# Design review: a minibinder against prefoldin subunit 1

Target, prefoldin subunit 1: MSTAVLHPNVDLELKKAFEDLQVKMLTNRNQMKVIGAQVDQLKRQIQHAKLTESELNQLEKSVPMYEGIGRMFVLSDKDKVMKNLDTKAKNYETKIQSLEKSKEYLEKSLKDSEQSLRELISVKQGKK

Starting binder: DEDDEWERMMMKKQIKILDRLIEILEELAQSSGSDDDKDMLEEMIAALRANKRELKAELEALEE

Predicted complex (target, then binder):
């Protein structure tokens, strides 16, 4: 019995809301890919920093055959390099935490947009 | 990985939203007495179905 007679303003409003949702879903999808790639890159950089730290530690404790090029240079700069690697890894982890919050925002934004459209549709179903 | 899992979860959520919206719009189109309103609603439904097809294809690509 509900006549789905769309009010003139409501017709344009529904169409606009639908188009906005489509754009937001596409934007959300693109942002998901960007965030995923950024997190992957940061995780690889953390792994690389940790592997480099491990190799530098092994050079101090391993056989002298690495001493001619890497060990003299590494020993002088080792403490600085190790500290820089640790700082880099911590900065990368902080950035990952920020990206995790962006993930939460994308989930909430999508849910809110769907709810808004559903409410608009519900109003139209209940109108004359 | 974990980020791939998150992407898959988000795509599944978007598919679920599309399914719910398609259902609602189909019901609205069936109850509509206006041919112009039905045509507009069917056009919107077709766009949602196209979006859903693209999303399912991307989801399958992520799953290998």
């Amino acid at each position: 019995m509900s006549t789905a007679v769309l009010h003139p303003n409501v017709d344009l409003e529904l169409k606009k809301a639908f188009e906005d949702l489509q754009v937001k879903m596409l934007t959300n999808r693109n942002q998901m890919k960007v965030i995923g790639a950024q997190v992957d890159q940061l995780k690889r950089q953390i792994q690389h920093a940790k592997l480099t730290e491990s190799e530098l530690n092994q050079l101090e404790k391993s056989v002298p055959m690495y001493e001619g090029i890497g060990r003299m240079f590494v020993l002088s700069d080792k403490d600085k390099v190790m500290k820089n690697l640790d700082t880099k890894a911590k900065n990368y982890e902080t950035k990952i935490q920020s990206l995790e919050k962006s993930k939460e925002y994308l989930e909430k934004s999508l849910k809110d947009s769907e709810q808004s459209l559903r409410e608009l549709i519900s109003v139209k179903q209940g109108k004359k | 990985d974990e980020d791939d899992e998150w992407e898959r979860m988000m795509m599944k959520k978007q598919i679920k939203i599309l399914d719910r919206l398609i259902e609602i719009l189909e019901e609205l189109a069936q109850s509509s007495g206006s041919d112009d309103d039905k045509d507009m609603l069917e056009e919107m439904i077709a766009a949602l179905r196209a979006n859903k097809r693209e999303l399912k294809a991307e989801l399958e690509a992520l799953e290998e």

All structures and outcomes here were computed, and none was measured.

## The first binder helix and accompanying substitutions

Aspartate in place of the binder's Glu2 was predicted to be neutral. The shorter side chain lost a salt bridge to target Lys43, which suggested that this pairing mattered little. The starting binder remained the reference, the best design so far and the basis for each comparison.

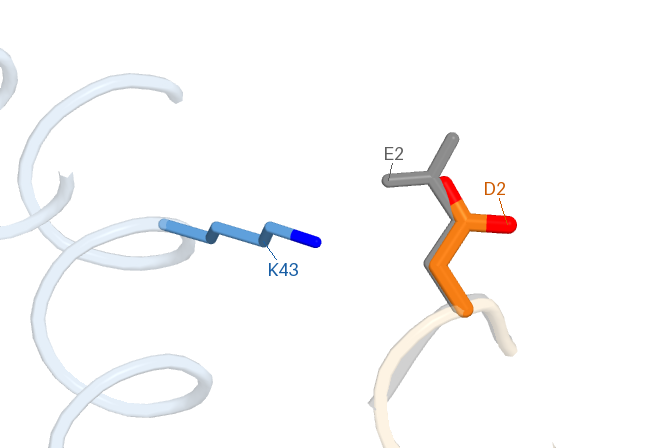
Aspartate in place of Glu2, with target Lys43; close-ups show old side chains in gray, new ones in orange and target residues in blue. In every panel, a dashed line is a polar contact in that particular model; only those that persist from model to model count as bonds in the text.

Leucine in place of Trp6, with tyrosine in place of Met40, left the modelled interaction about level. Leucine still reached target Met32 and Lys103, but gave up Ile35, Leu106 and a hydrogen bond to Glu107. On the second helix, tyrosine met target Val10 and Lys15, possibly offsetting that loss. Neither substitution was kept.

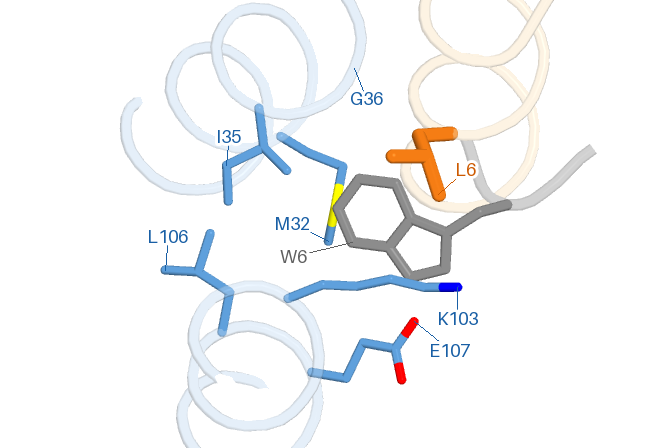
Leucine in place of Trp6, with target Met32, Ile35, Lys103 and Glu107.

Leucine in place of Gln14 was predicted to be deleterious. From the middle of the first helix, glutamine had hydrogen-bonded to target Asn28 and the backbone of Met25. Leucine lay against target Met32 and Leu110, but those nonpolar contacts apparently could not replace the amide's bonds.

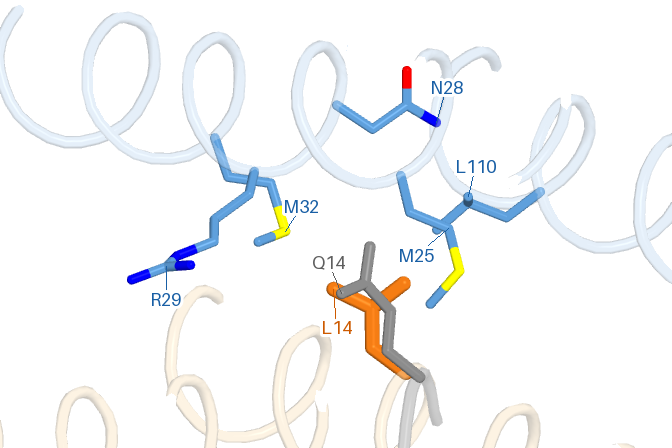
Leucine in place of Gln14, with target Met25, Asn28, Met32 and Leu110.

With valine in place of Trp6 and tyrosine in place of Leu25, the modelled interaction got much weaker. The binder could not be placed reliably, so its new contacts were unknown. Valine is small and a poor helix former, and tyrosine might have crowded a position that had only grazed target Ile121. Either could have been responsible.

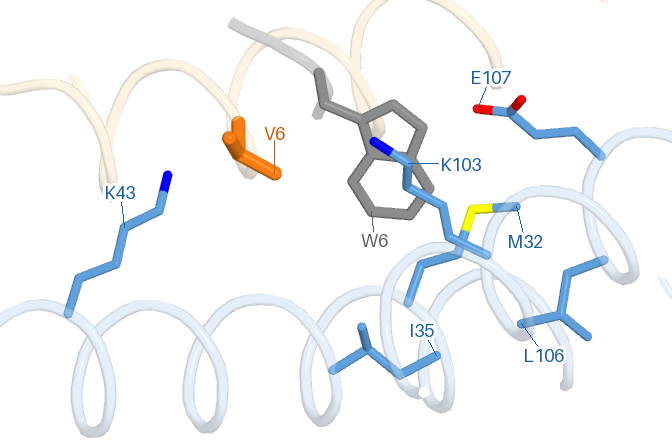
Valine in place of Trp6, with target Met32, Ile35, Lys103 and Leu106.

Phenylalanine in place of Gln14 weakened the modelled interaction. The ring touched target Met25, Asn28, Arg29 and Leu110 but, like leucine, could not form glutamine's hydrogen bonds. Together, the two designs pointed to a need for a polar group here.

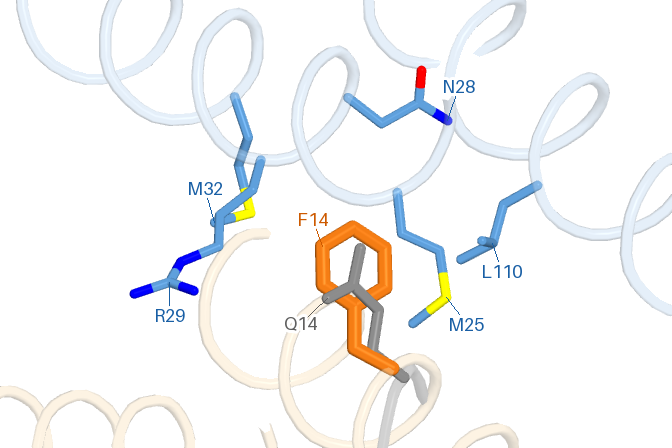
Phenylalanine in place of Gln14, with target Met25, Asn28, Arg29 and Leu110.

## Around the connecting loop

Valine in place of Ser32 was neutral in the prediction and was not retained. Neither side chain held a lasting contact with the target from this loop position.

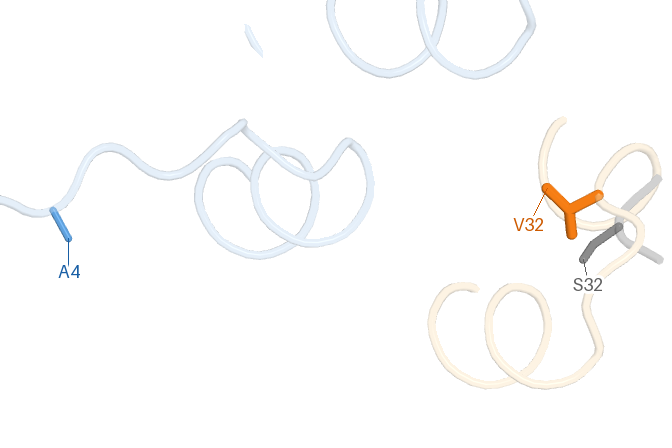
Valine in place of Ser32, with target Ala4.

Serine in place of Asp37 made no appreciable predicted difference, and the reference stood. Early in the second helix, it exchanged a likely repulsion from target Asp11 for a hydrogen bond to that residue. Binder Lys13 meanwhile lost its salt bridge to target Glu107, perhaps cancelling any gain.

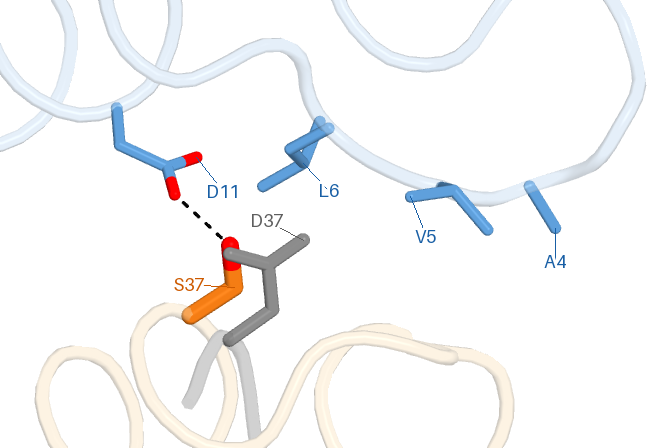
Serine in place of Asp37, with target Leu6 and Asp11.

## Along the two helical faces

The design with leucine in place of Ile17 and tyrosine in place of Leu21 was predicted to be deleterious. On the first helix, Leu17 kept target Glu114 but lost Leu110, while Tyr21 kept target Leu117 and added the target's own Leu21. The Lys13 salt bridge also disappeared. A poorer fit to this leucine-rich surface was plausible, but the substitutions' effects could not be separated.

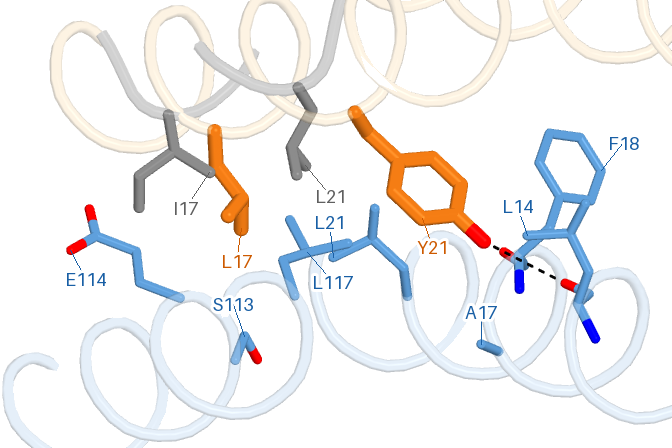
Leucine in place of Ile17 and tyrosine in place of Leu21, with target Leu21, Glu114 and Leu117.

Tryptophan in place of Leu55 gave a weaker modelled interaction. Late in the second helix, the ring kept contact with target Arg29 and added Met32. However, binder Asn51 lost its hydrogen bond to Arg29, and binder Arg20 its salt bridge to target Glu114. The bulk may have disturbed these polar pairings.

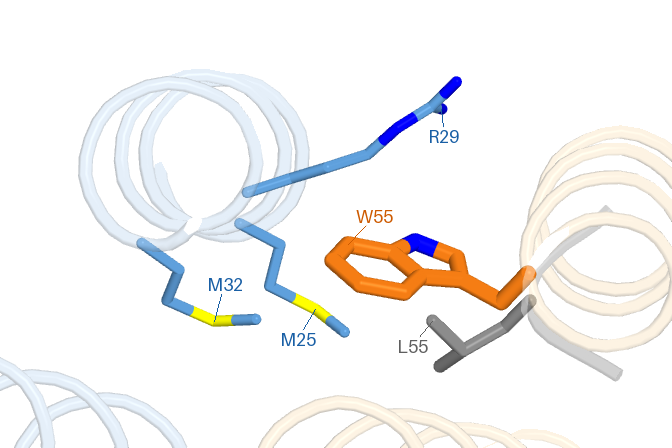
Tryptophan in place of Leu55, with target Met25, Arg29 and Met32.

Arginine in place of Met44 was predicted to be deleterious. Methionine had rested against target Leu14 and Phe18, whereas arginine formed a salt bridge with target Glu19, and the binder shifted. The charge pair seemed a poor exchange for covering that hydrophobic patch.

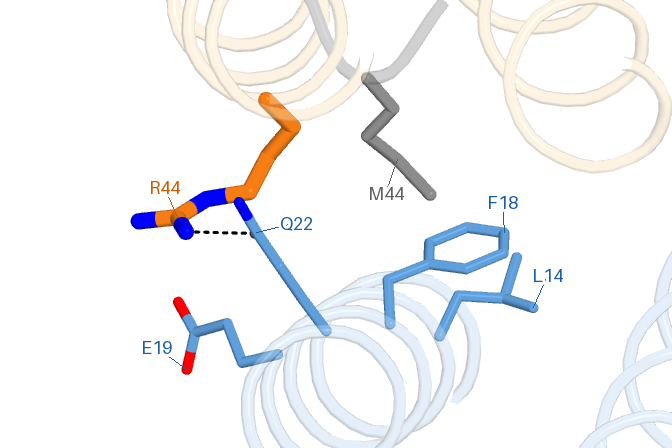
Arginine in place of Met44, with target Leu14, Phe18 and Glu19.

Phenylalanine in place of both Glu2 and Glu58 was predicted to be neutral and was not adopted. Phe2 leaned on target Asp40 and Lys43, with a backbone hydrogen bond to Asp40, while Phe58 found no stable partner. The glutamates' salt bridges to target Lys43 and Lys33 appeared dispensable.

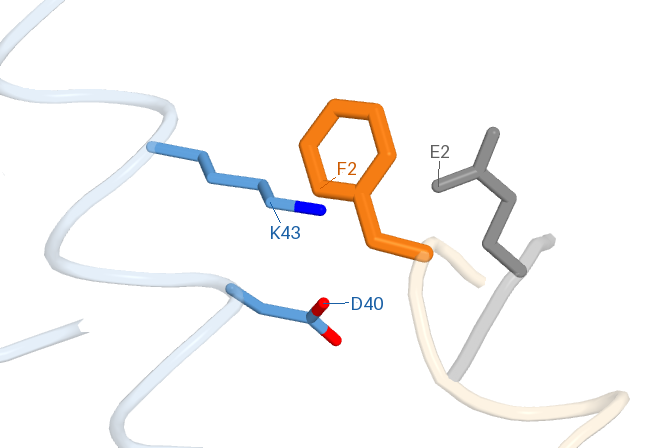
Phenylalanine in place of Glu2, with target Asp40 and Lys43 and the old binder superposed on the new pose.

With phenylalanine in place of Ile17, the modelled interaction got weaker. The ring reached target Leu21 and stayed beside Glu114, but left Leu110. Leucine at this position had lost the same contact, suggesting that isoleucine's shape suited the site.

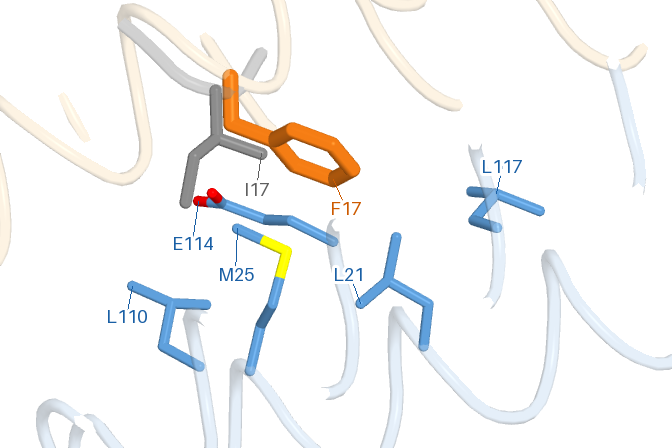
Phenylalanine in place of Ile17, with target Leu21, Leu110 and Glu114.

Serine in place of Asp3, with aspartate in place of Gly33, had a neutral predicted effect and was set aside. Asp3 had paired with target Lys43 and Lys103 while sitting near the acidic Asp40 and Glu100. Serine hydrogen-bonded to the backbone of target Gly36, probably shedding attraction and repulsion together. Binder loop position 33 had no persistent target contact either way.

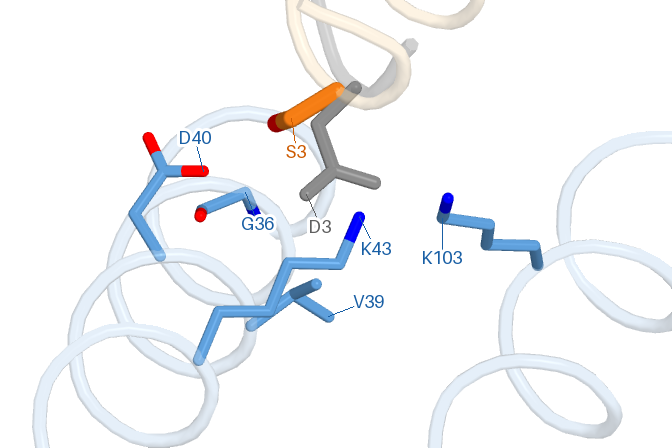
Serine in place of Asp3, with target Gly36, Asp40, Lys43 and Lys103.

Lysine in place of Leu41 was predicted to be strongly beneficial, and this design became the reference. Both side chains only brushed target Leu14 from the second helix, so direct contacts did not explain the gain. Elsewhere, binder Ile17 gained target Met25, and binder Leu21 and Leu25 gained target Phe18 as Ala47 lost it. Lysine may have let the first helix settle more closely onto these hydrophobic residues.

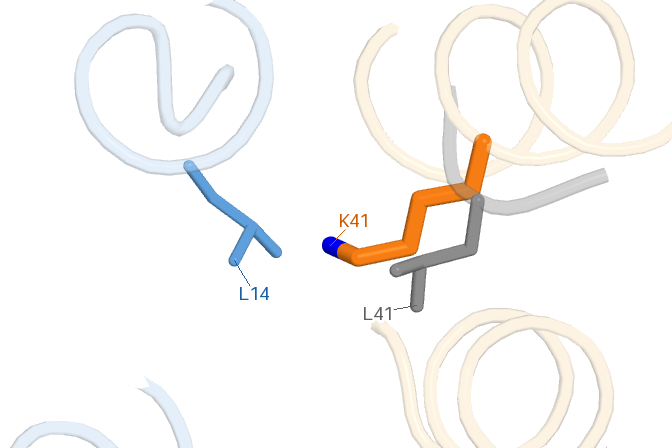
Lysine in place of Leu41, with target Leu14.

Methionine in place of Trp6 and phenylalanine in place of Met44 made the modelled interaction much weaker than that of the Lys41 reference. There, Trp6 had engaged target Met32, Lys103 and Glu107, and Met44 had covered target Leu14, Lys15 and Phe18. No dependable arrangement emerged for the new complex, so the loss could not be assigned to either substitution.

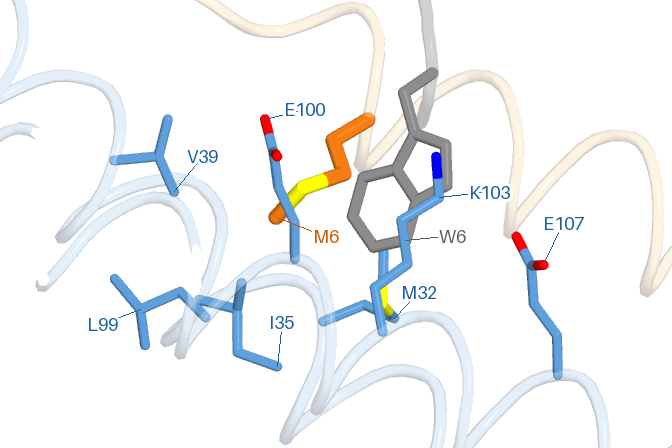
Methionine in place of Trp6, with target Met32, Lys103 and Glu107.

## The edges of the first helix

Histidine in place of Met10, with methionine in place of Lys13, was predicted to be neutral, leaving the reference unchanged. His10 kept target Met32 and traded Glu107 for Asn28 and Arg29. Met13 replaced the salt bridge to target Glu107 with packing along Glu107, Leu110 and Lys111. Gains and losses may have balanced.

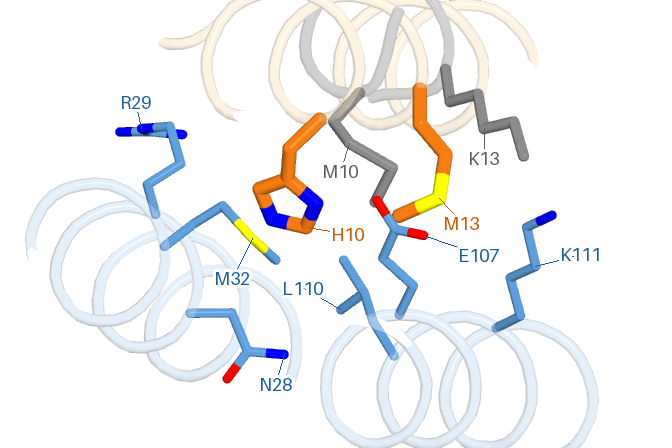
Histidine in place of Met10 and methionine in place of Lys13, with target Asn28, Met32, Glu107 and Leu110.

Serine in place of both Asp3 and Glu27 left the modelled interaction essentially unchanged and was not kept. Ser3 again bonded to the backbone of target Gly36, giving up the salt bridge to Lys103. Binder position 27 had no regular target partner before or after.

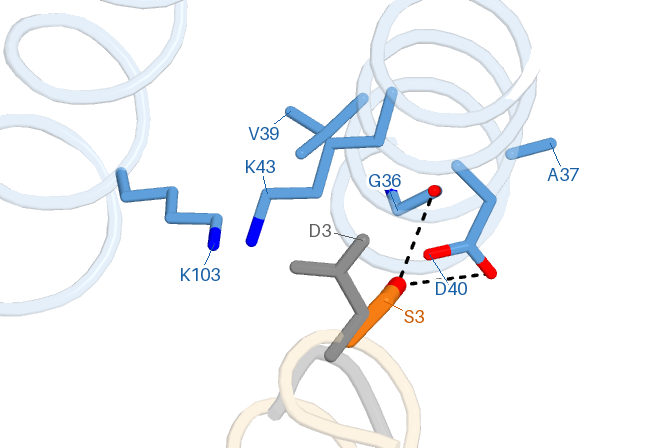
Serine in place of Asp3, with target Gly36, Val39 and Lys103.

With glutamine in place of Glu7 and methionine in place of Lys13, the modelled interaction got stronger, and both were carried forward. Gln7 settled against target Lys33, which glutamate had scarcely reached. Met13 again lay along target Glu107, Leu110 and Lys111, whose aliphatic portions can accommodate a flexible nonpolar chain. Its earlier pairing with His10 had been neutral, but neither substitution was tried alone, so the credit belonged to the pair.

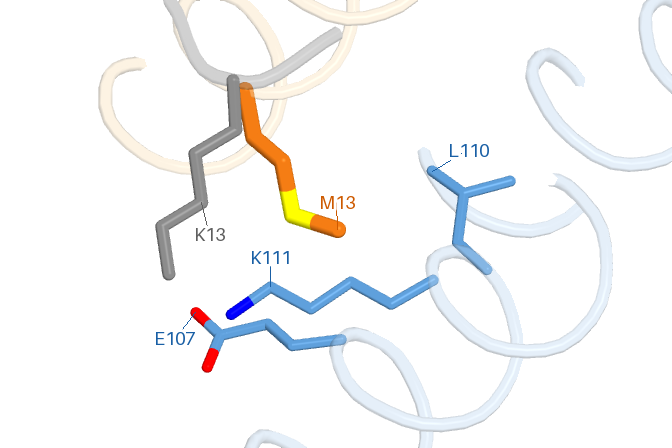
Methionine in place of Lys13, with target Glu107, Leu110 and Lys111.

## The interface as a whole

The best design combined Gln7, Met13 and Lys41. Its predicted interaction was much stronger than the starting binder's, and its interface was modelled with confidence.

Final binder: DEDDEWQRMMMKMQIKILDRLIEILEELAQSSGSDDDKDMKEEMIAALRANKRELKAELEALEE

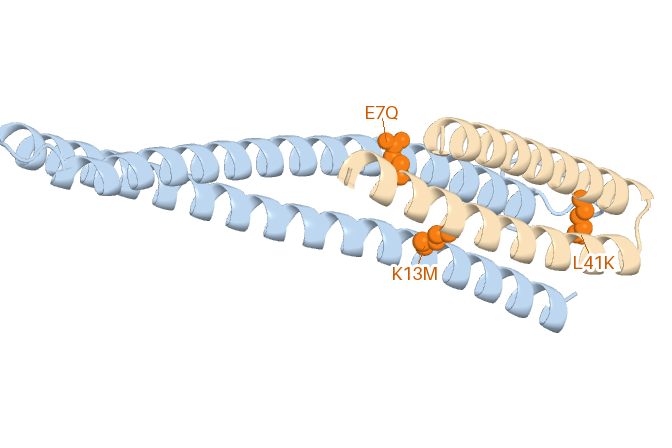
The final complex, with the target pale blue, the binder pale orange and the substituted side chains as orange spheres.

The predictions favored a largely hydrophobic first helix. Binder Trp6 lay among target Met32, Ile35 and Lys103, Ile17 against target Met25 and Leu110, and binder Leu21 against target Phe18 and Leu117. Within that face they favored a hydrogen-bonding glutamine at position 14, directed at the backbone of target Met25, and beside it the Gln7 and Met13 pair. On the second helix they favored nonpolar Met44 over target Leu14 and Phe18, and lysine rather than leucine at the marginal position 41.

They disfavored hydrophobic replacements for Gln14, aromatic bulk at binder positions 17 and 55, and arginine at 44. Replacing Trp6 looked risky, although it was never changed alone and one design with leucine was tolerated. Substitutions near the binder's ends and connecting loop offered little predicted gain.